User: The target is an archaeal DUF1464 domain-containing protein.

Target sequence: MVRDPGAVLRRLKEIVREKGVDAVVASSGYGIPLKLAREASDEEIALATFISAEDAAKGHRILGLRRLLKMIKEEPELRDITYFTPGVVQLPTVPAYRKLNRVDMGTSDKVYSAALAIARHAEAFNLSYNDVNLIVVEVGFAYTSAMAVSSGQLVDGVAGTAGFPGYLGSGCVDGEVAYAISNVSRITKEMLFAGGAAYLGQGNPFTRPVEDFVSSGGDGYRALIESAAKDVMSLLVSTRPQAVYVSGRFSRIEGFVDDLGRAINGGLQGLWTGLRVVKLKASGRVAKEAAEGAAVIANGLAGGRYRKLVDVMRLRESSGSIFDYVTMFDREELRRAYSRLLGVDPEPRAMPEGYQQSYGSGKGTQQ

Starting minibinder sequence: GKIKVLVLYMLSKEEVEEAEKVVKEDPEGTEYIVEDEDGNVKIFIEEVKLTDDEDDDEEVVIWKFSIN

In silico complex, binder last:
């Protein structure tokens, strides 16, 4: 199953030329510090799409994105107008201590959803971006992610492989489960996106209509709602939100946002009178909230009306590798080895000021 | 002036199916391209206003690509 990224590139170039496009934002996976495509390294692109060769042999769609981003980086008509964008972990507005042993605090798409939420909330309540405090929770088919905004800035996030279970995705794997699996098998990317709340319902998790799952009201639905609520409530230490915005596939199912709102407010037990839990509104008909948020960012990068938002969010000051805050293993060894596993030579880097770290494999933790 | 932006975004399988439906419902407002000869490239295009403010003269164009 081989895709032709050359055909995609040709059509992209045609649209840019025909429409007179001023800026492009390309979905950048786990994140690339904000930069023009011409400036991105092969390692940054490979780490952003973050899939091993073994998992890629199963025809994972993210491999096609990696190839396309590299072609854009090299294309003279695109490389000077296309931006690659950070994930939450690469933002300077997230304190380093929240990044401890974290890669998945929110992909670049979650940064886009947050940008949309900030823009829409500020407009709706006549606020400066600096006055916006909110949480975005995206409940999708594959996983759930939640991001905290304080003073118009992303300050925390728990994403699909780090938070509580999503619909298909298992969420944060219990460390003892991961230890057990690693002694009898290999942990694959596919495993991180399986075993979620949908597995508690009847029928095939991959083919059953999600509307039927929601209407069932069974343990699976209860688990999904409670897990999304836990993701939101875990972020209340990082922001005092004026509202919680719900995005993703489930936000479009009647009754879901209200059910989640009741779960969140029930958990607060009166500590927070009437926290608003509402759908994140987007105008697109197909790919909605994140794509529209990417357009907000692209407009700001081109000097349009959302330039101030890009500045407040400090997107241009994003930096670093997704492994920079790992302490349970040698982070430079991890970065270099994983880059080679992905088929690229690791780049020399100035190391960020870092925390202590454990030795690599072959050492156990003593109690 | 007018600022035109493009978003390159991977569509899920469900979103591809939704795009096929939407293009039938609004062929003037959307475009859907399939390369059938050995290709599996599916491209959905829609224009979306960046804000609801009808006095805003900034133009936003959002293009979405499905990558397998």
């Amino acid at each position: 199953m081989v895709r032709d990224p050359g055909a995609v590139l040709r059509r992209l170039k045609e649209i840019v030329r025909e429409k007179g496009v001023d800026a492009v934002v390309a979905s950048s996976g786990y994140g690339i510090p904000l930069k023009l495509a011409r400036e991105a390294s092969d390692e940054e692109i490979a780490l952003a799409t973050f899939i091993s060769a073994e998992d890629a042999a199963k025809g994972h769609r993210i491999l096609g994105l990696r190839r396309l981003l590299k072609m854009i980086k090299e294309e003279p008509e695109l490389r000077d107008i296309t931006y690659f964008t950070p994930g939450v972990v690469q933002l300077p507005t997230v304190p380093a201590y929240r990044k401890l042993n974290r890669v998945d605090m929110g992909t670049s798409d979650k940064v886009y959803s947050a940008a949309l939420a900030i823009a829409r909330h500020a407009e709706a309540f006549n606020l400066s971006y600096n006055d916006v405090n909110l949480i975005v929770v995206e409940v999708g088919f594959a996983y759930t992610s939640a991001m905290a905004v304080s003073s118009g800035q992303l300050v925390d996030g728990v994403a699909g492989t780090a938070g509580f279970p999503g619909y298909l995705g298992s969420g944060c794997v219990d460390g003892e489960v991961a230890y057990a699996i690693s002694n009898v098998s290999r942990i694959t990317k596919e495993m991180l996106f399986a075993g979620g709340a949908a597995y508690l319902g009847q029928g095939n998790p991959f083919t059953r209509p999600v509307e039927d799952f929601v209407s069932s009201g069974g343990d699976g639905y209860r688990a999904l709602i409670e897990s999304a609520a836990k993701d939101v409530m875990s972020l209340l230490v990082s922001t005092r939100p004026q509202a919680v915005y719900v995005s993703g596939r489930f936000s479009r199912i009647e009754g879901f946002v209200d059910d989640l709102g009741r779960a969140i407010n029930g958990g607060l037990q009166g500590l927070w009178t009437g926290l608003r839990v509402v759908k994140l509104k987007a105008s697109g008909r197909v790919a909605k909230e994140a794509a529209e948020g990417a357009a907000v960012i692209a407009n700001g990068l081109a000097g349009g009306r959302y330039r101030k938002l890009v500045d407040v969010m400090r997107l241009r000051e994003s930096s670093g590798s997704i492994f920079d805050y790992v302490t349970m293993f040698d982070r430079e060894e991890l970065r270099r080895a994983y880059s080679r596993l992905l088929g690229v030579d690791p780049e020399p880097r100035a190391m960020p000021e870092g925390y202590q770290q454990s030795y690599g494999s072959g050492k156990g933790t003593q109690q | 002036g007018k600022i035109k932006v493009l978003v390159l975004y991977m569509l899920s399988k469900e979103e591809v199916e939704e795009a096929e439906k939407v293009v039938k419902e609004d062929p003037e407002g959307t475009e859907y391209i399939v390369e059938d000869e050995d290709g599996n490239v599916k491209i959905f295009i829609e224009e979306v206003k960046l804000t609801d403010d009808e006095d805003d003269d900034e133009e936003v164009v959002i293009w979405k690509f499905s990558i397998n």

All structures and binding outcomes here are predictions, with no measurements behind them. What does the binder mutation N68P do?

Model: Predicted affinity is essentially unchanged. N68, the binder's last residue, hydrogen-bonds to target R3. Proline lacks the side-chain amide and only grazes target M1, V2 and R61. The bond seems dispensable, as is common at a chain end. The starting design remains the running best.

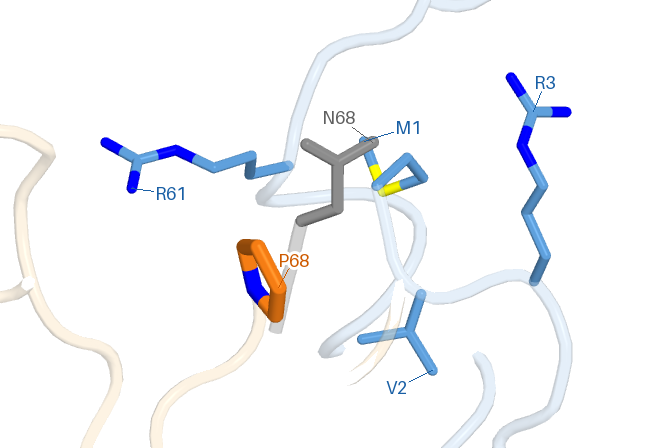
N68P with target M1, V2, R3 and R61, showing the old side chain in gray, the new one in orange and target residues in blue. Throughout, dashed lines are the polar contacts of just the one model drawn; a bond that most other predictions lack is treated as absent in the text.

User: What about V41I?

Model: Computed binding stays about level, so the mutation is not kept. V41, on the binder's third strand, lightly brushes target D4, A7 and V8. Isoleucine adds a carbon but makes similarly faint contact, with target D4, P5 and V8.

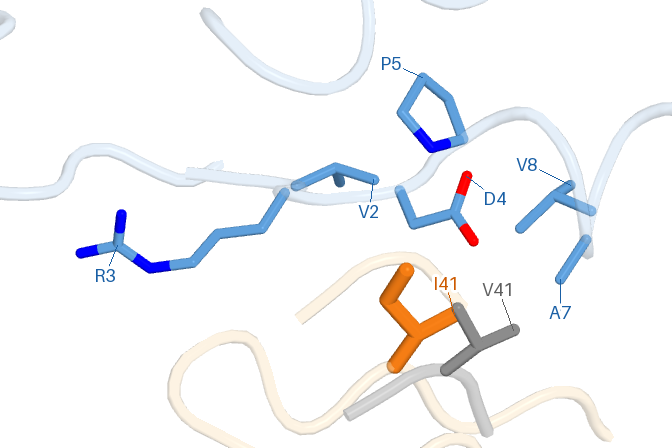
V41I with target residues including D4, P5, A7 and V8.

User: How does K2N fare?

Model: It leaves predicted affinity about where it was. Lysine and asparagine at this loop position both only skim target D22, so the positive charge appears to contribute little despite the nearby acid. The binder keeps K2.

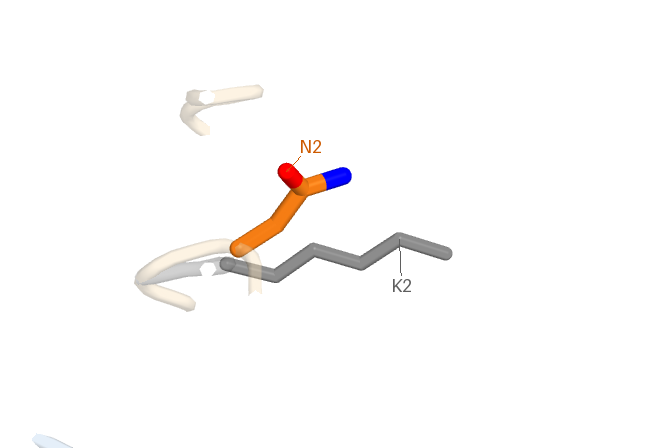
K2N, with no target residue near enough to draw.

User: And E58L?

Model: There is no appreciable change in computed binding. The binder's loop residue E58 rests against target R305 and hydrogen-bonds to its backbone, whereas leucine finds no lasting contact.

Elsewhere, the backbones of binder L8 and M10 gain hydrogen bonds to target S27, and binder Y9 gains one to target D109. Losses include the salt bridge from binder D26 to target R285. These shifts may offset each other, and the variant is set aside.

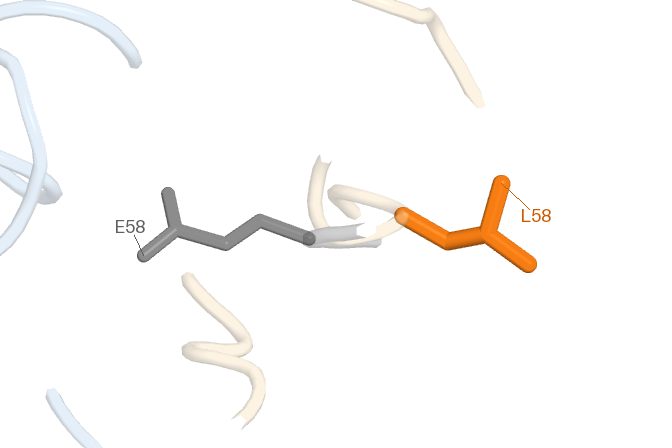
E58L with the old binder overlaid on the new pose and no target residue within drawing range.

User: What happens with L11Q?

Model: Predicted affinity holds roughly steady, and leucine stays. In its binder loop, L11 leans on target V286 and makes a backbone hydrogen bond to target R61. The more polar glutamine loses that bond and hardly reaches V286. Around target R285, salt bridges from binder D26 and E46 give way to backbone hydrogen bonds from binder V22, D26 and E28, possibly an even trade.

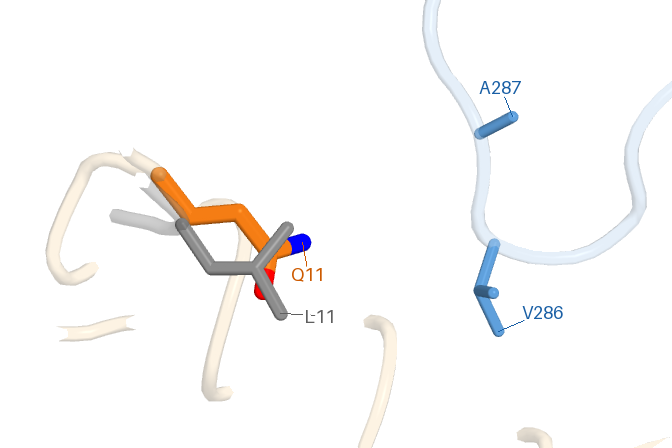
L11Q beside target V286 and A287.

User: What does V7R do?

Model: Predicted affinity decreases sharply. V7 lies on the binder's first strand, which pairs with a target strand, and nestles against target A291, A294 and A295. Arginine still touches A291 and A294, reaches target Y112 and forms a salt bridge with target D109. However, binder L6 loses contact with target I15, and binder Y9 with target A290.

A long, charged side chain probably fits this alanine-lined site poorly and disturbs its neighbors, at a cost the salt bridge cannot repay. Valine is retained.

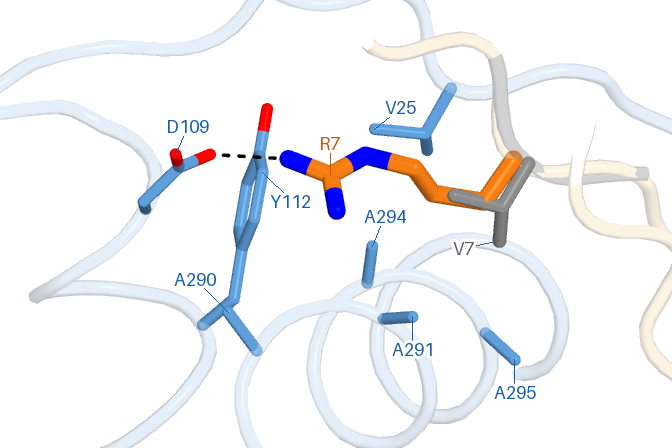
V7R among target residues including D109, Y112, A291, A294 and A295.

User: How about E14R?

Model: Computed binding is much the same, so E14 stays. This residue on the binder's first helix lies against target F141. Arginine preserves that contact and adds a hydrogen bond to the backbone of target R208, while binder D26 and E46 lose their salt bridges to target R285. Either charge seems acceptable here.

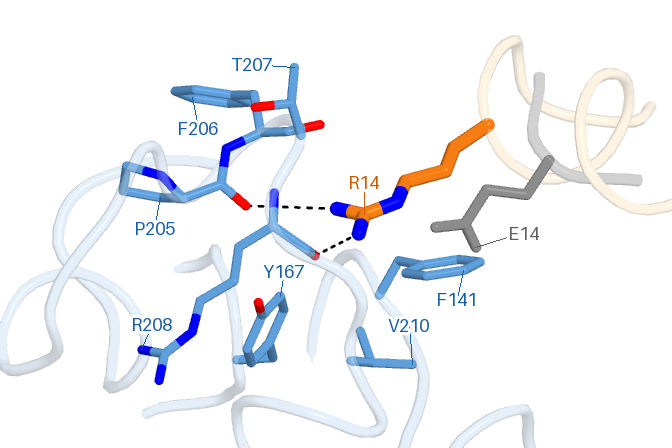
E14R with target residues including F141 and R208.

User: And D56E?

Model: Predicted affinity hardly moves. The binder's loop residue D56 forms a salt bridge with target R305. Glutamate has the same charge on a longer arm but holds no stable contact, which suggests that this bridge adds little. The mutation is not carried forward.

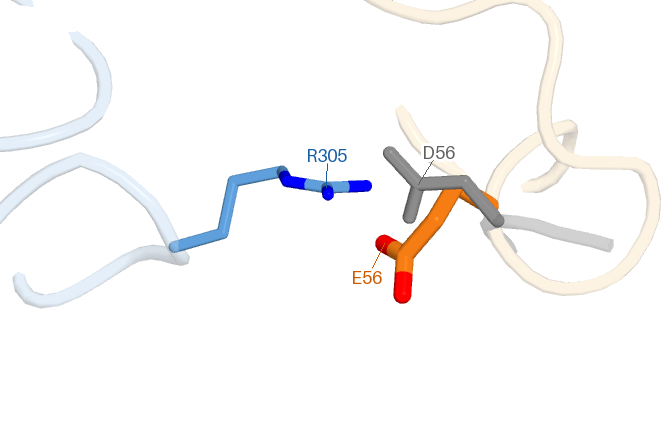
D56E near target R305.

User: What comes of T30D?

Model: This variant roughly matches the running best in computed binding. T30, in a binder loop, only grazes target R285, and aspartate makes no persistent contact at all. Placing a negative charge near an arginine does not guarantee a salt bridge. Threonine stays.

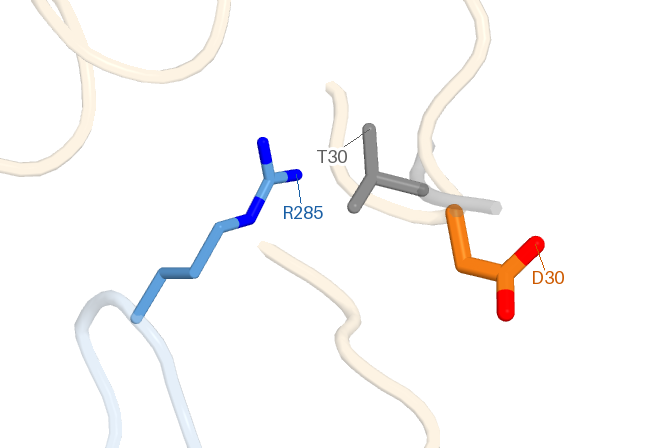
T30D near target R285.

User: What about N68S?

Model: Predicted affinity is effectively the same. The shorter serine gives up the terminal hydrogen bond to target R3 and just brushes target M1. As with proline, losing that bond has no evident cost. The starting design is still the running best.

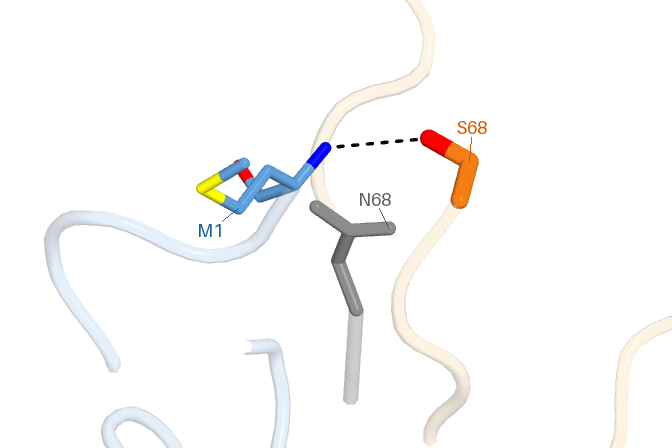
N68S near target M1, with the old binder overlaid on the new pose.

User: How does T30I fare?

Model: Predicted affinity increases, and this variant becomes the running best. Where threonine scarcely reaches target R285, isoleucine settles against both R285 and V286. The backbones of binder D26 and E28 also gain hydrogen bonds to R285, and binder Y9 gains one to target D109, although binder E46 loses its salt bridge to R285.

A larger hydrophobic side chain plausibly suits the valine and the arginine's hydrocarbon stem, a surface that aspartate fails to engage.

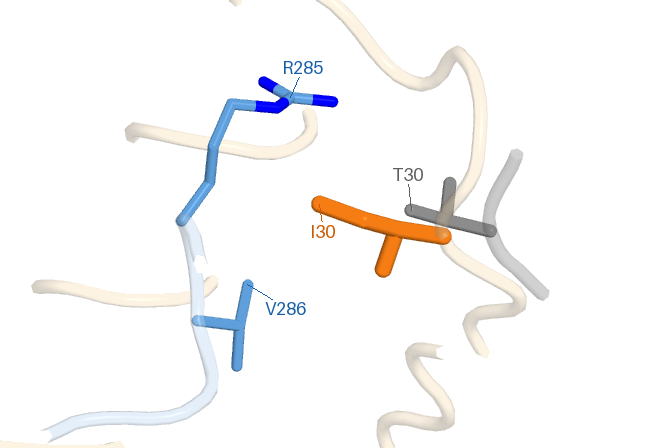
T30I with target R285 and V286.

User: With T30I in place, what does L6E do?

Model: Computed binding shows no clear change. L6, on the binder's first strand, sits against target L12, I15, V21 and V24, and its backbone pairs with target A23 and V25. Glutamate keeps all of this except the V24 contact. The preserved strand pairing may help, but the contacts do not explain why a charge is tolerated in such hydrophobic surroundings. Leucine is retained.

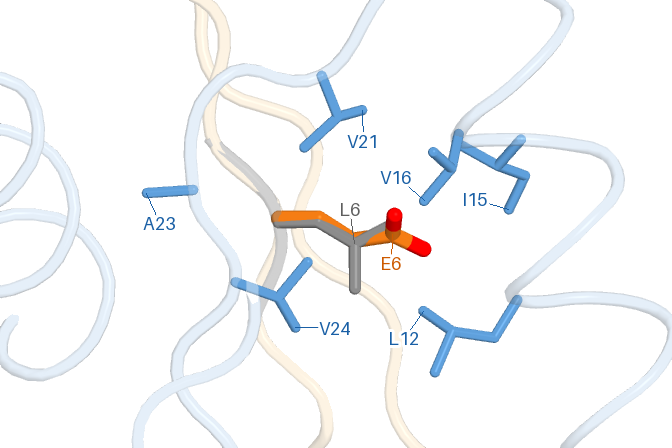
L6E among target L12, I15, V16, V21, A23 and V24.

User: And E46L?

Model: Computed binding goes down steeply. In the running best, E46 on the binder's third strand lies along target G284, R285 and V286 and hydrogen-bonds to the backbone of R285, V286 and A287. Leucine cannot make those bonds and touches only V286. Farther away, binder Y9 loses its bond to target D109, and binder E18 its salt bridge to target R252.

The carboxylate likely anchors this target loop by accepting hydrogen bonds from its backbone amides. E46 stays.

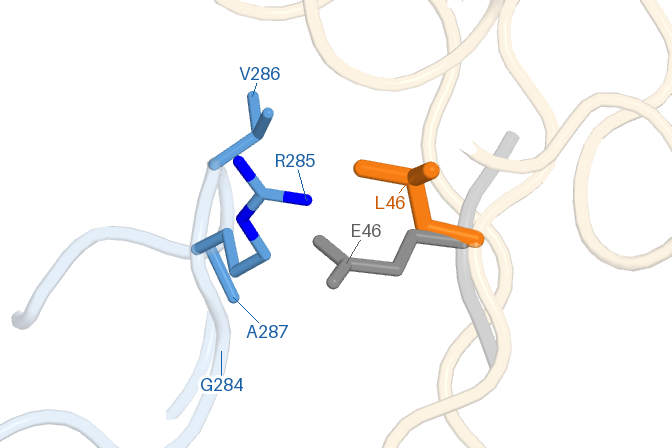
E46L with target G284, R285, V286 and A287.

User: What happens with K2H?

Model: Predicted affinity remains about equal to that of the running best, which keeps its lysine. Histidine, like lysine and asparagine, makes only glancing contact with target D22. The bond from binder Y9 to target D109 disappears without an apparent penalty.

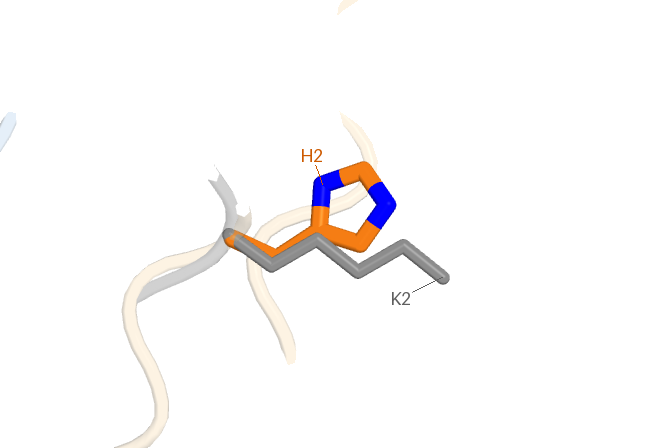
K2H, with no target residue close enough to show.

User: How about K64Q?

Model: Computed binding goes up, so K64Q joins T30I in the running best. K64, on the binder's fourth strand, touches target V286 and A287 and hydrogen-bonds to the V286 backbone. Glutamine keeps that bond and the A287 contact, and adds a bond to the backbone of target K288.

An amide can both donate and accept hydrogen bonds, which may suit this loop better than lysine's donor-only tip. Removing a positive charge near target K288 could also help. Contacts shift elsewhere too, including a new backbone hydrogen bond from binder K49 to target S283.

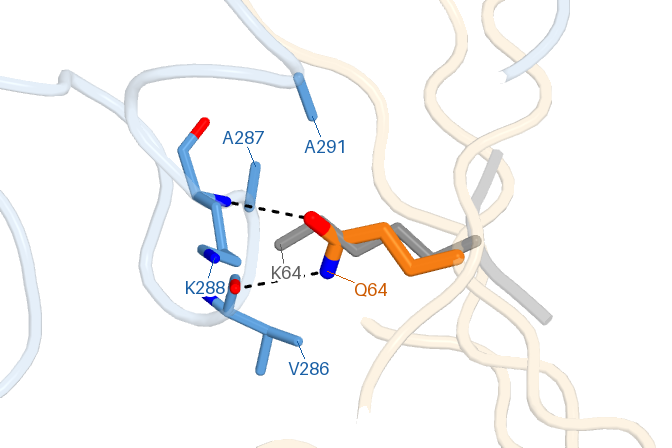
K64Q with target V286, A287, K288 and A291.

User: What does V60A do?

Model: It makes little difference to predicted affinity and is not kept. V60, on the binder's fourth strand, rests on target A295, which the smaller alanine hardly reaches. Binder V5 picks up contact with A295, perhaps compensating.

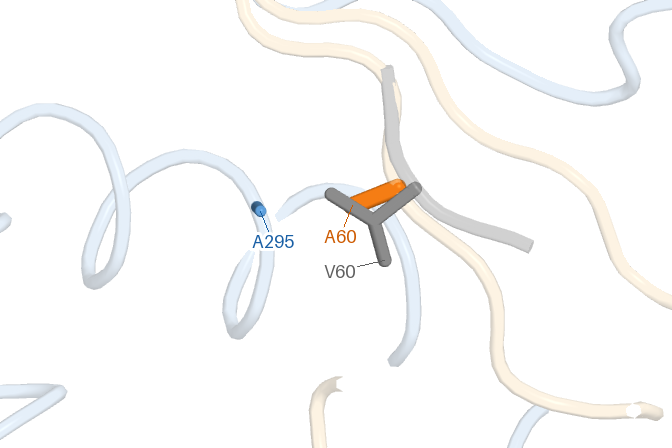
V60A beside target A295.

User: And E58D?

Model: Predicted affinity increases, and the mutation is carried forward. In the running best, the binder's loop residue E58 hydrogen-bonds to target N299 and to the backbone of target R305, and also lies against R305. The shorter aspartate keeps only the N299 bond.

The contacts alone do not explain the gain. Aspartate may hold N299 with less loss of flexibility, and the neutral outcome of E58L in the starting design fits the idea that this position need not touch R305.

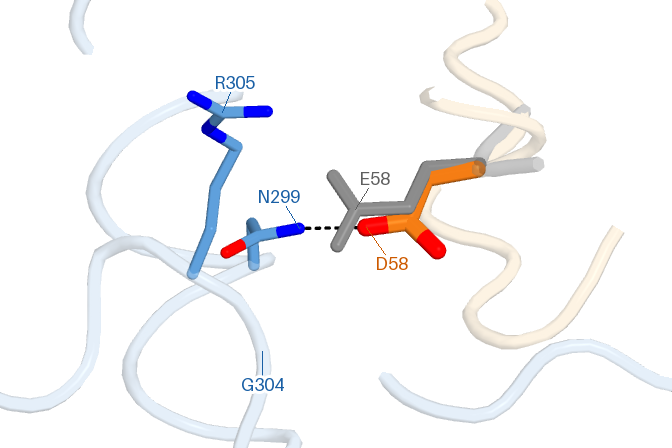
E58D with target N299, G304 and R305.

User: Which design is best overall?

Model: It is T30I+K64Q+E58D, with predicted affinity far above that of the start and a confidently modelled interface.

Its sequence: GKIKVLVLYMLSKEEVEEAEKVVKEDPEGIEYIVEDEDGNVKIFIEEVKLTDDEDDDDEVVIWQFSIN

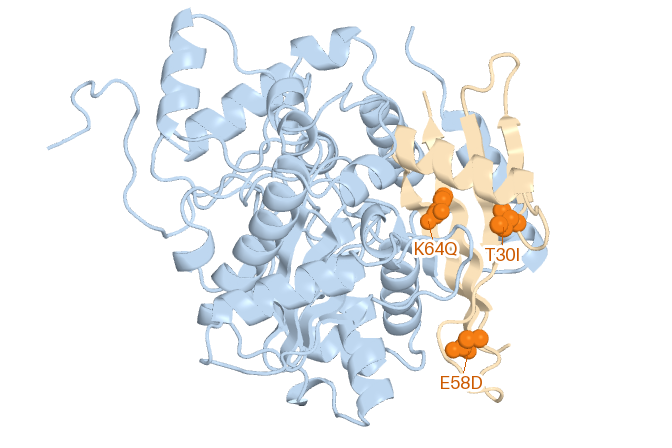
The whole final complex, with the target in pale blue, the binder in pale orange and the side chains of T30I+K64Q+E58D as orange spheres.

User: What does this target want from a binder?

Model: The predictions favor a first strand that pairs, through the backbones of binder positions 4, 6 and 8, with the target stretch from D22 to S27. On that strand, they prefer a compact hydrophobic residue at position 7, where valine faces target A291, A294 and A295.

They also favor a close grip on the target loop from G284 to K288. That means glutamate at binder position 46 and glutamine at 64 to hydrogen-bond with its backbone, and a hydrophobic side chain such as isoleucine at 30 against target R285 and V286. At binder position 58, a short aspartate bonded to target N299 is preferred.

Binder positions 2, 6, 11, 14, 41, 56, 60 and 68 tolerate the mutations tried without benefiting. For computed binding, the changes to avoid are a long, charged residue at position 7, even one that gains a salt bridge, and a hydrophobic replacement at 46 that gives up the bonds to the target's backbone.